# Designing a minibinder against a ZapA family protein

The target is a cell division ZapA family protein from Eubacteriales, and the sequence used here may represent just one domain of it.

Target sequence: MINDIIEIKLNGKTYRARLDMGAIAAAQFDVQKVKENMTVVEMFDSIKKENYKVINSLIIESIKRCHPQLTTEDILEDMKLKEKSVIMGQVAELIKASLPIDEDKKKEME

The starting design is a helical minibinder of 63 residues: SVIEEALELYRRASKSARNKEEREIIKAMVKAYIYLANPEYDEEDVDEALRDLIERYKKEVES

A model of the two together, with the target as the first chain:
Amino acid sequence: MINDIIEIKLNGKTYRARLDMGAIAAAQFDVQKVKENMTVVEMFDSIKKENYKVINSLIIESIKRCHPQLTTEDILEDMKLKEKSVIMGQVAELIKASLPIDEDKKKEME
Amino acid sequence: SVIEEALELYRRASKSARNKEEREIIKAMVKAYIYLANPEYDEEDVDEALRDLIERYKKEVES
């Protein structure tokens, strides 16, 4: 099992998601259509200001890494405003899983 | 707490960073993690905690 893949729940549906460099780059590209010259650092820094374009792009592109058949529109339909806190928690889990740190549990088993 | 966990994540992840750009990305990711886990947290408190951590491990971060 790959440690950087997590399961996230949107509107009662479960998706697998992976926030890798490909997902980050795709999210950056999408965000740059609205906010010129946004860097990866600036993108993550903007989350405190509840930049939903960034938050949504990170989740959507992470899901598309594991579900390449899904479109942005397909995933957006499951991202409800009433579930804002859940969605923000899912991004937090994605970020935690993506950090380049040791896999202490899995590595010990090898 | 969330901040204590996040500081440990930063410490471990920053050791894997090969240059300044990677360390800045990791710092921004950890900051975002803190804000997402505790959206009521004051921005100044988060920045202060990270500043204190970076100061303590300055050599390990700026290799």

The site combines helical parts of the target, around V40 to K48 and M88 to K96, with a loop that includes L99, P100 and I101. Binder helix 2 lies mainly against the helical parts, helix 1 meets K96 and the loop, and helix 3 reaches K48.

All structures and outcomes here are computed predictions, and none has been checked by experiment. Each trial makes replacements in the baseline, the best binder so far, and is judged against it.

## Trial 1: E24Y and Y33T

Binder E24 grazes target V41, while Y33 rests against target A92 and K96. Following E24Y and Y33T, the target is predicted to be bound about as well as by the baseline, so neither is kept.

Y24 remains marginal, and T33 contacts target I95 and K96. An aromatic ring may not be essential at position 33.

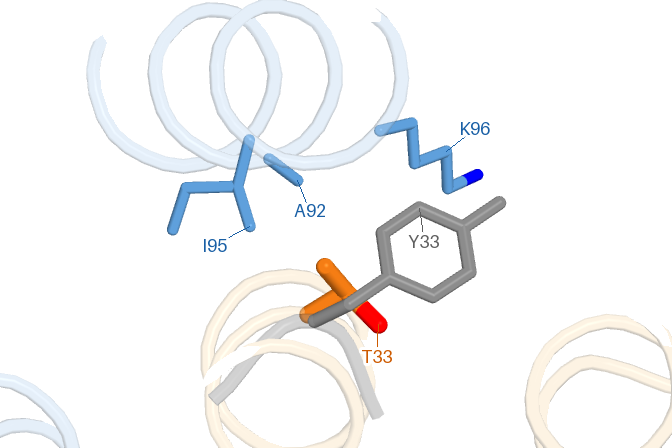
Y33T beside target A92, I95 and K96, with the old side chain in gray, the new one in orange and target residues in blue. Here and below, any dashes link polar atoms that lie close in one sampled model; the text counts only contacts that most of the models share.

## Trial 2: A28W and A32L

In helix 2, A28 sits against target V41, and A32 against target F44 and I47. For A28W with A32L, the prediction is a regression from the baseline, and both are dropped.

The binder can no longer be placed reliably. Alanine lets helices approach closely, so added bulk at either position may hold them apart.

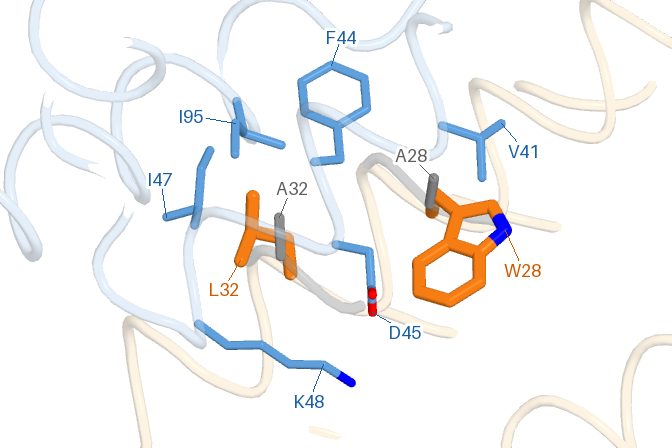
A32L and A28W with target V41, F44, D45, I47, K48 and I95.

## Trial 3: A13G and A37M

A13 in helix 1 contacts target L99 and P100, while A37 in helix 2 only brushes target A92. If A13G and A37M are introduced, binding is expected to improve. Both enter the baseline.

G13 scarcely reaches target P100, and M37 scarcely reaches A92. Binder Y33 gains target I95, but S16 loses its hydrogen bond to the P100 backbone, and binder I26 and V30 lose their loop contacts. These changes do not explain the gain, and neither replacement can be credited alone.

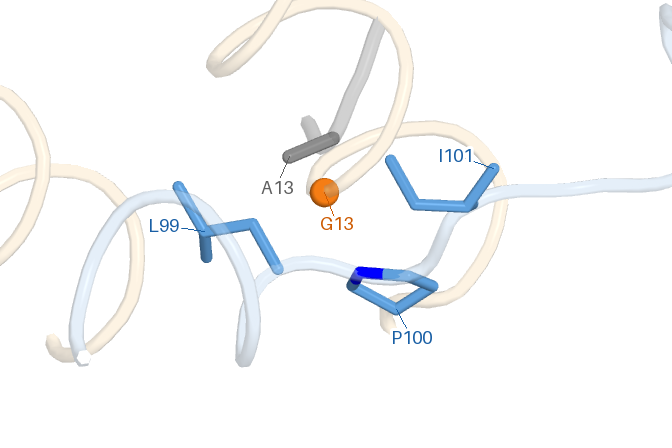
A13G with target L99, P100 and I101.

## Trial 4: K31G

K31 in helix 2 holds a positive charge near target K48. Following K31G, the target is predicted to be bound better than by the baseline, and the replacement is carried forward.

G31 makes no lasting contact, so relief of charge repulsion is the likely benefit. Elsewhere, binder R12 gains a hydrogen bond to the target P100 backbone, Y35 gains one to target E50, and A32 meets target I47, while Y33 leaves target I95.

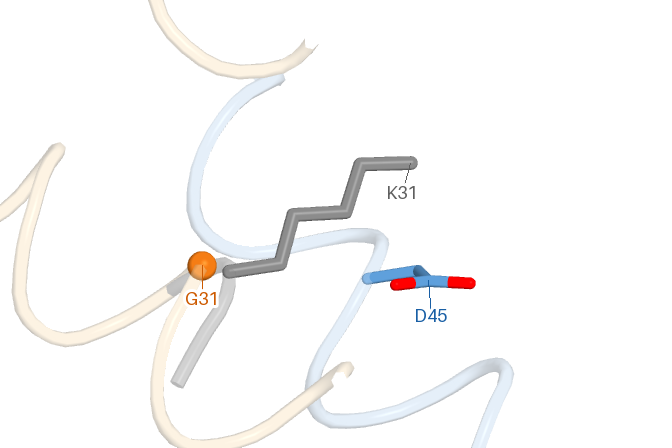
K31G with target D45.

## Trial 5: E48R

Binder E48, in helix 3, has no persistent contact with the target. For E48R, the computed result is essentially no change, and the baseline stands.

R48 also stays clear of the target, which probably makes the charge reversal harmless. Binder R12 loses its hydrogen bond to target P100 without evident cost.

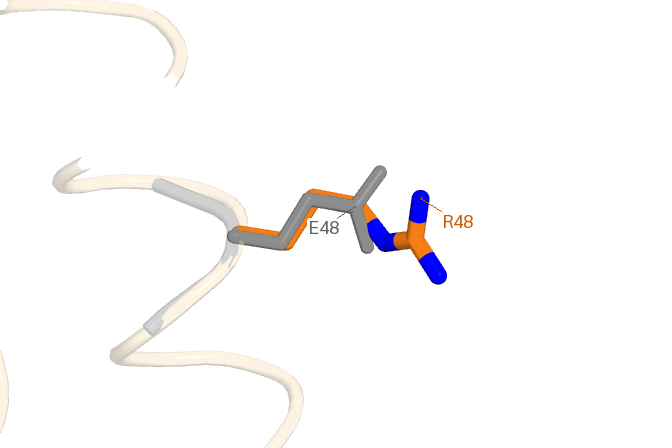
E48R, with no target residue near enough to be drawn.

## Trial 6: R12A, A28K and A32W

Binder R12 hydrogen-bonds to the target backbone at K96 and P100. A28 now contacts target V41 and F44, and A32 target I47. If R12A, A28K and A32W are introduced, predicted binding weakens greatly, and all are discarded.

No dependable arrangement of the complex emerges. As in trial 2, crowding at positions 28 and 32 is plausible, although the loss of R12 cannot be separated from it.

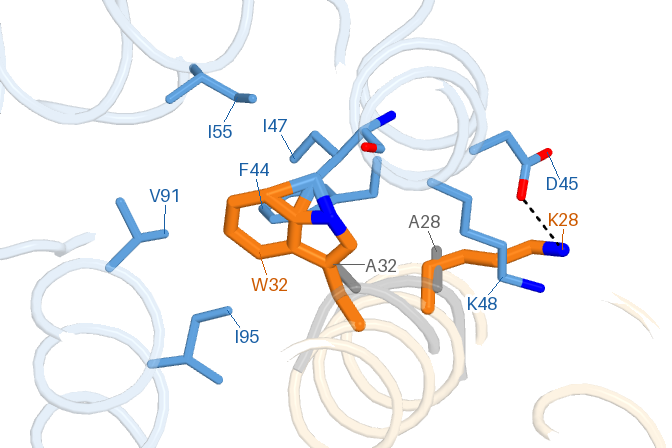
A32W and A28K with target F44, D45, I47, K48, I55, V91 and I95.

## Trial 7: S16V

S16 in helix 1 lies against target P100. Following S16V, the target is expected to be bound about as well as before, so serine stays.

V16 touches the same proline, while binder R12 loses its hydrogen bond there. The contact at position 16 apparently does not need a hydroxyl group.

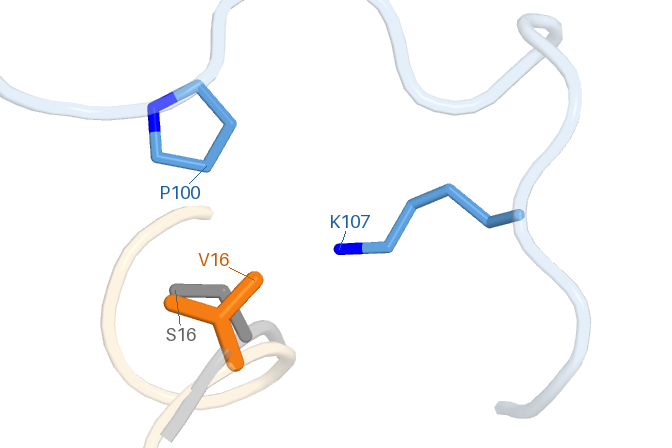
S16V with target P100 and K107.

## Trial 8: R12P

From helix 1, R12 donates hydrogen bonds to the backbone of target K96 and P100. For R12P, the prediction is a large regression, and the baseline is retained.

P12 has no stable target contact, binder L9 loses target L99, and S16 loses target P100. Proline lacks the backbone NH that a helix uses for hydrogen bonding, so it probably distorts helix 1 and displaces these neighbors.

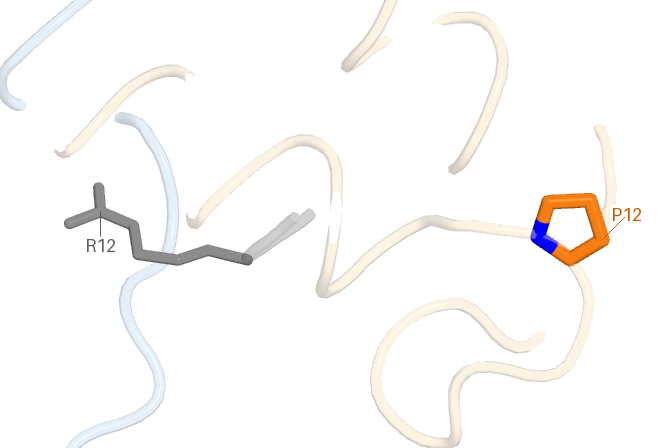
R12P, with the old binder laid onto the new pose and no target residue close enough to draw.

## Trial 9: E8Y, A32K and Y35M

Binder E8 has no regular target partner, and A32 touches target I47. Y35 lies against target I47, K48, E50 and M88, hydrogen-bonding to E50. If E8Y, A32K and Y35M are introduced, modelled binding weakens sharply. None is kept.

The binder's placement becomes uncertain. A long, charged lysine may fit poorly against target I47, and losing the broad ring at position 35 could add to the cost.

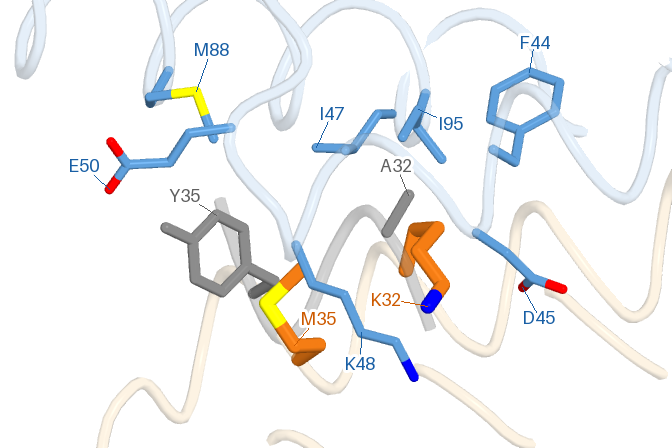
A32K and Y35M with target F44, D45, I47, K48, E50, M88 and I95.

## Trial 10: M29L, L36Q and D47E

In helix 2, M29 contacts target F44 and I95, and L36 nestles among target I47, M88, V91 and A92. D47 in helix 3 forms a salt bridge with target K48. Following M29L, L36Q and D47E, the target is predicted to be bound far worse, so the baseline stays.

There is no trustworthy pose to inspect. Polar glutamine in the hydrophobic surroundings of position 36 is a reasonable suspect, but the other replacements may contribute.

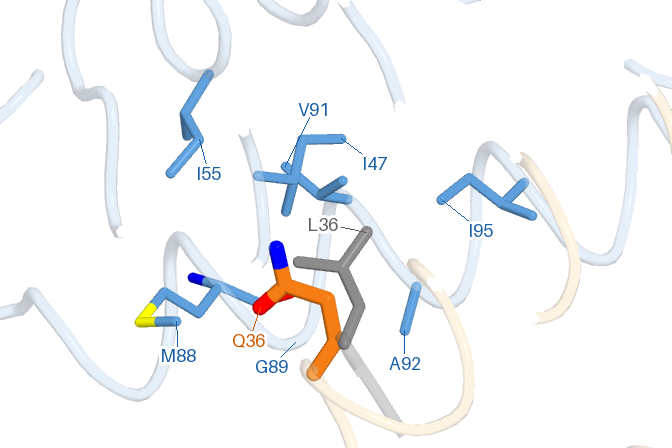
L36Q with target I47, I55, M88, G89, V91, A92 and I95.

## Trial 11: R12N and S16A

Binder R12 bonds to the target backbone at K96 and P100, and S16 also touches P100. For R12N with S16A, the computed result is level with the baseline, and the pair is not adopted.

N12 lies along target P100, I101 and D102, A16 keeps the proline contact, and binder E5 gains a salt bridge with target K96. These contacts may offset the lost hydrogen bonds.

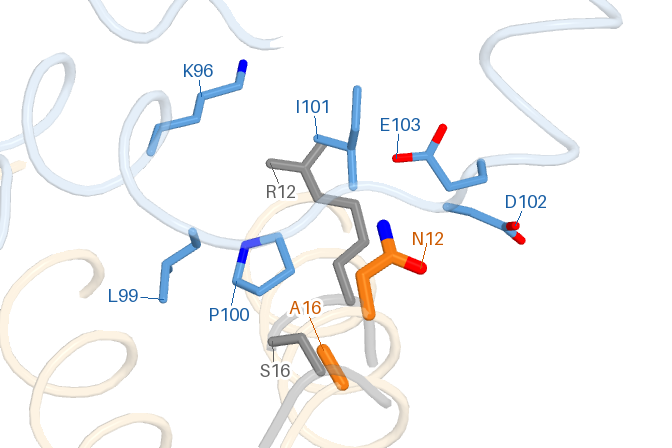
R12N and S16A with target K96, L99, P100, I101, D102 and E103.

## Trial 12: M29Y, L36F and D47E

Binder M29 and L36 together cover target F44, I47, M88, V91, A92 and I95, while binder D47 pairs with target K48. If M29Y, L36F and D47E are introduced, binding is expected to weaken greatly. All are rejected.

The complex cannot be modelled with confidence. Rigid aromatic rings may be too large for this patch. However, D47E also appears in trial 10, so it could contribute to both losses.

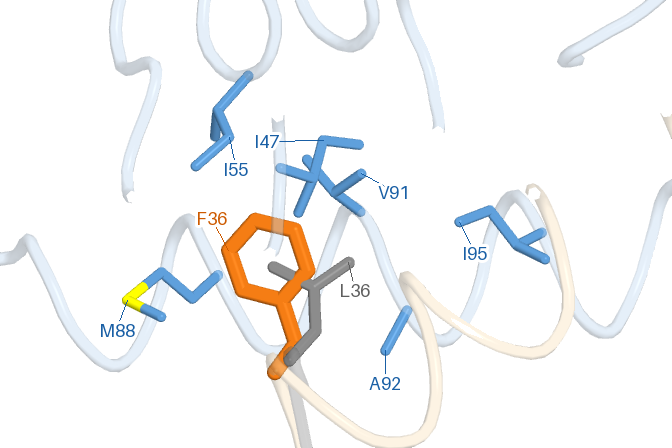
L36F, with the variant laid onto the earlier design's pose, beside target I47, I55, M88, V91, A92 and I95.

## Trial 13: R12N

Here binder R12, with its hydrogen bonds to target K96 and P100, is replaced alone. Following R12N, the target is predicted to be bound about as well as by the baseline, which remains in place.

N12 touches target I101, and binder E5 again pairs with target K96. The arginine seems dispensable, supporting helix distortion as the explanation for trial 8.

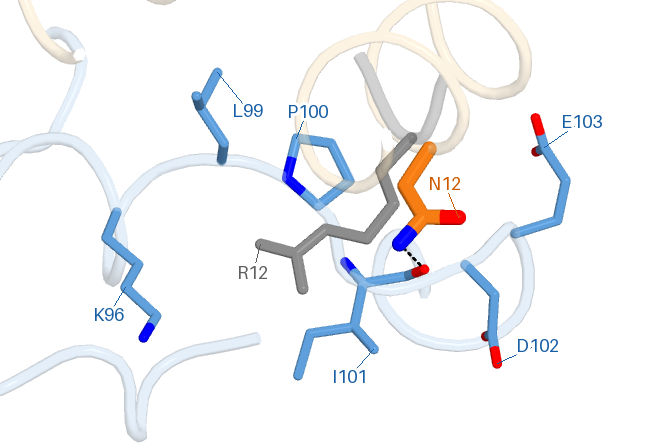
R12N with target K96, L99, P100, I101, D102 and E103.

## Trial 14: I25V

I25 in helix 2 rests on target V40. For I25V, the prediction is no appreciable change, and isoleucine is retained.

V25 contacts target V40 and V41, while binder R12 loses its hydrogen bond to target P100. Either branched hydrophobic side chain appears adequate here.

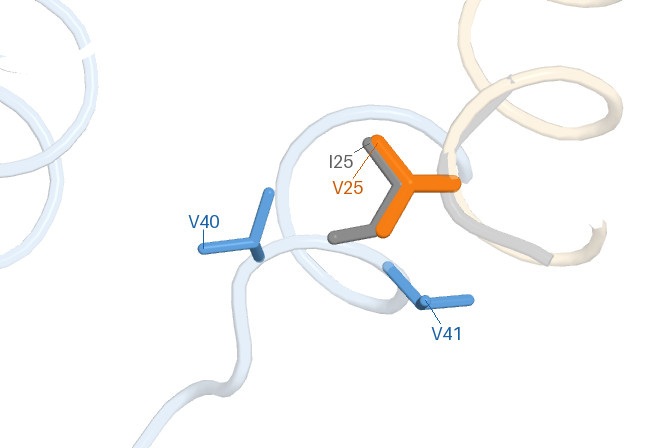
I25V with target V40 and V41.

## Trial 15: R12I

Binder R12 reaches the backbone of target K96 and P100 through its polar side chain. If R12I is introduced, computed binding stays about the same, and the baseline is unchanged.

I12 leans on target P100 and cannot form side-chain hydrogen bonds. Position 12 therefore seems to accept quite different chemistries, provided the helix is preserved.

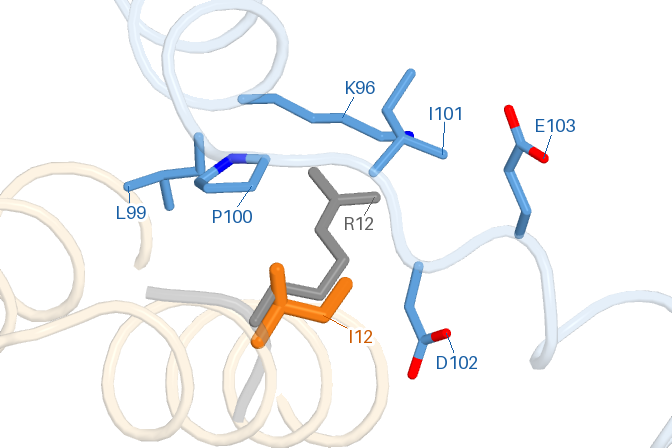
R12I with target K96, L99, P100, I101, D102 and E103.

## Trial 16: R12N, K27R and Y35F

Binder R12 bonds to target K96 and P100, while K27 in helix 2 has no consistent partner. Y35 contacts target I47, K48, E50 and M88, with a hydrogen bond to E50. Following R12N, K27R and Y35F, the target is predicted to be bound better, and all three join the baseline.

N12 contacts target P100, I101 and D102. R27 forms a salt bridge with target D45, though it also approaches the positive K48. F35 keeps the ring's contacts without the hydrogen bond. Binder E5 pairs with target K96, L36 gains target I55, and P39 gains target M88.

Since R12N alone makes little difference, the new bridge to D45 or adjusted packing around F35 may be responsible, but neither is isolated.

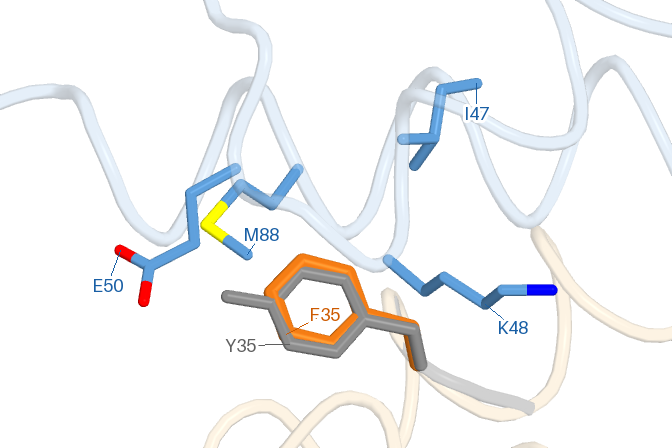
Y35F with target I47, K48, E50 and M88.

## Trial 17: K15R and D52E

Neither K15 in helix 1 nor D52 in helix 3 steadily engages the target. For K15R with D52E, the modelled result matches the baseline closely, and neither is kept.

R15 and E52 likewise find no partner. Preserving charge away from the interface probably changes little.

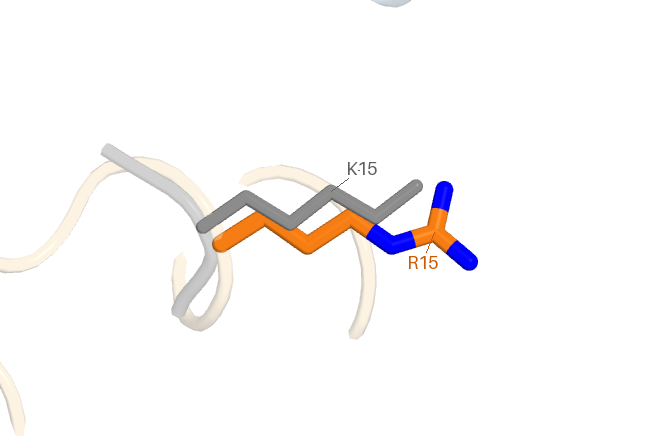
K15R, with no target residue near enough to show.

## Trial 18: K15R and Y33F

Binder K15 lacks a lasting target contact, while Y33 lies against target A92 and K96. If K15R and Y33F are introduced, binding is expected to stay about the same, so the baseline holds.

R15 remains unengaged and F33 keeps both contacts, suggesting that the tyrosine hydroxyl adds little.

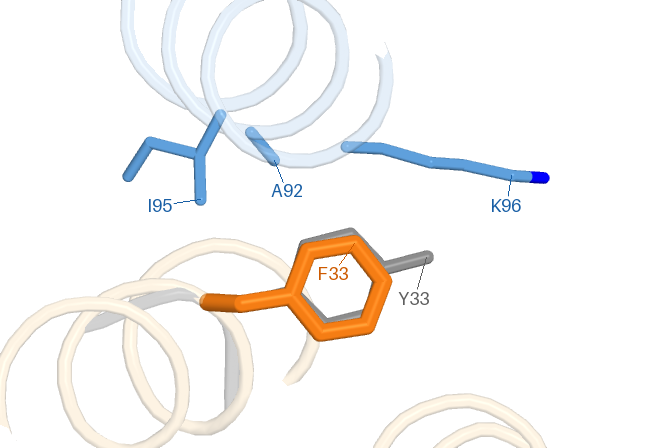
Y33F with target A92, I95 and K96.

## Trial 19: R27L, M37Y and D47R

Binder R27 pairs with target D45 near K48, M37 now rests on target A92, and binder D47 pairs with target K48. Following R27L, M37Y and D47R, the target is predicted to be bound far worse. None is carried forward.

L27 and Y37 make no sustained contact. R47 bridges to target D45 but puts a positive charge beside K48. Binder E5 and L9 lose target K96, and S16 loses target P100, although I26 gains target L99. Trading attraction to K48 for repulsion is a plausible cause, though any of the three replacements may matter.

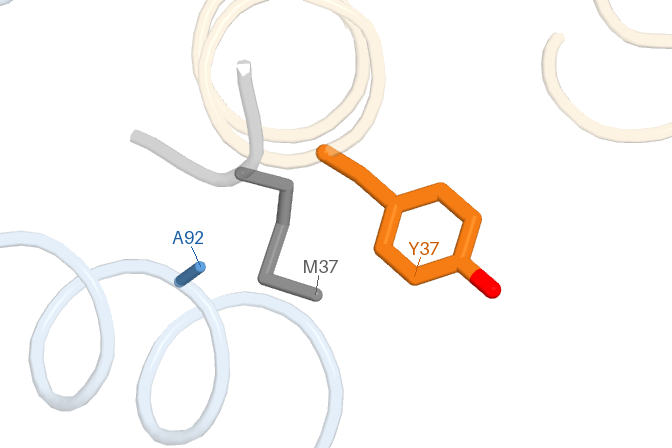
M37Y with target A92.

## The final design

The best design comes from trial 16 and carries R12N, A13G, K27R, K31G, Y35F and A37M. It is predicted to bind far better than the starting design, and its interface is modelled with confidence.

Final sequence: SVIEEALELYRNGSKSARNKEEREIIRAMVGAYIFLMNPEYDEEDVDEALRDLIERYKKEVES

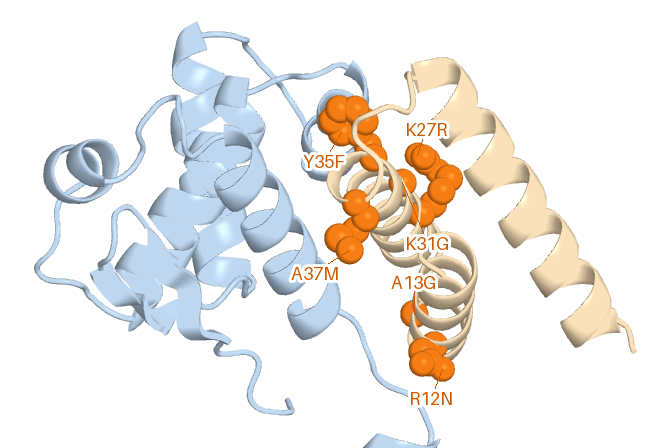
The whole final complex, with the target in pale blue, the binder in pale orange and side chains that differ from the start as orange spheres.

## What this target wants from a binder

The predictions favor a closely fitting hydrophobic face on binder helix 2. Small alanines at 28 and 32 meet target V41, F44 and I47. Flexible M29 reaches target F44, I95 and L99, aliphatic L36 sits among target I47, I55, M88, V91 and A92, and an aromatic ring at 35 spans target I47, K48, E50 and M88. These preferences are inferred from combined replacements, so each position's share remains uncertain.

Around this core, the predictions favor complementary charges: binder R27 against target D45, and binder E5, E43 and D47 against target K96, K49 and K48, respectively. Exchanging lysine for glycine at 31, near target K48, is the only improvement traced to a single replacement. There is more latitude at binder position 12 (arginine, asparagine or isoleucine), 16 (serine, alanine or valine), 25 (isoleucine or valine) and 33 (tyrosine, phenylalanine or threonine).

The same predictions argue against bulk at 28 and 32, polar or aromatic replacements within the M29 and L36 pair, a positive charge at binder position 47, and proline at 12 in helix 1.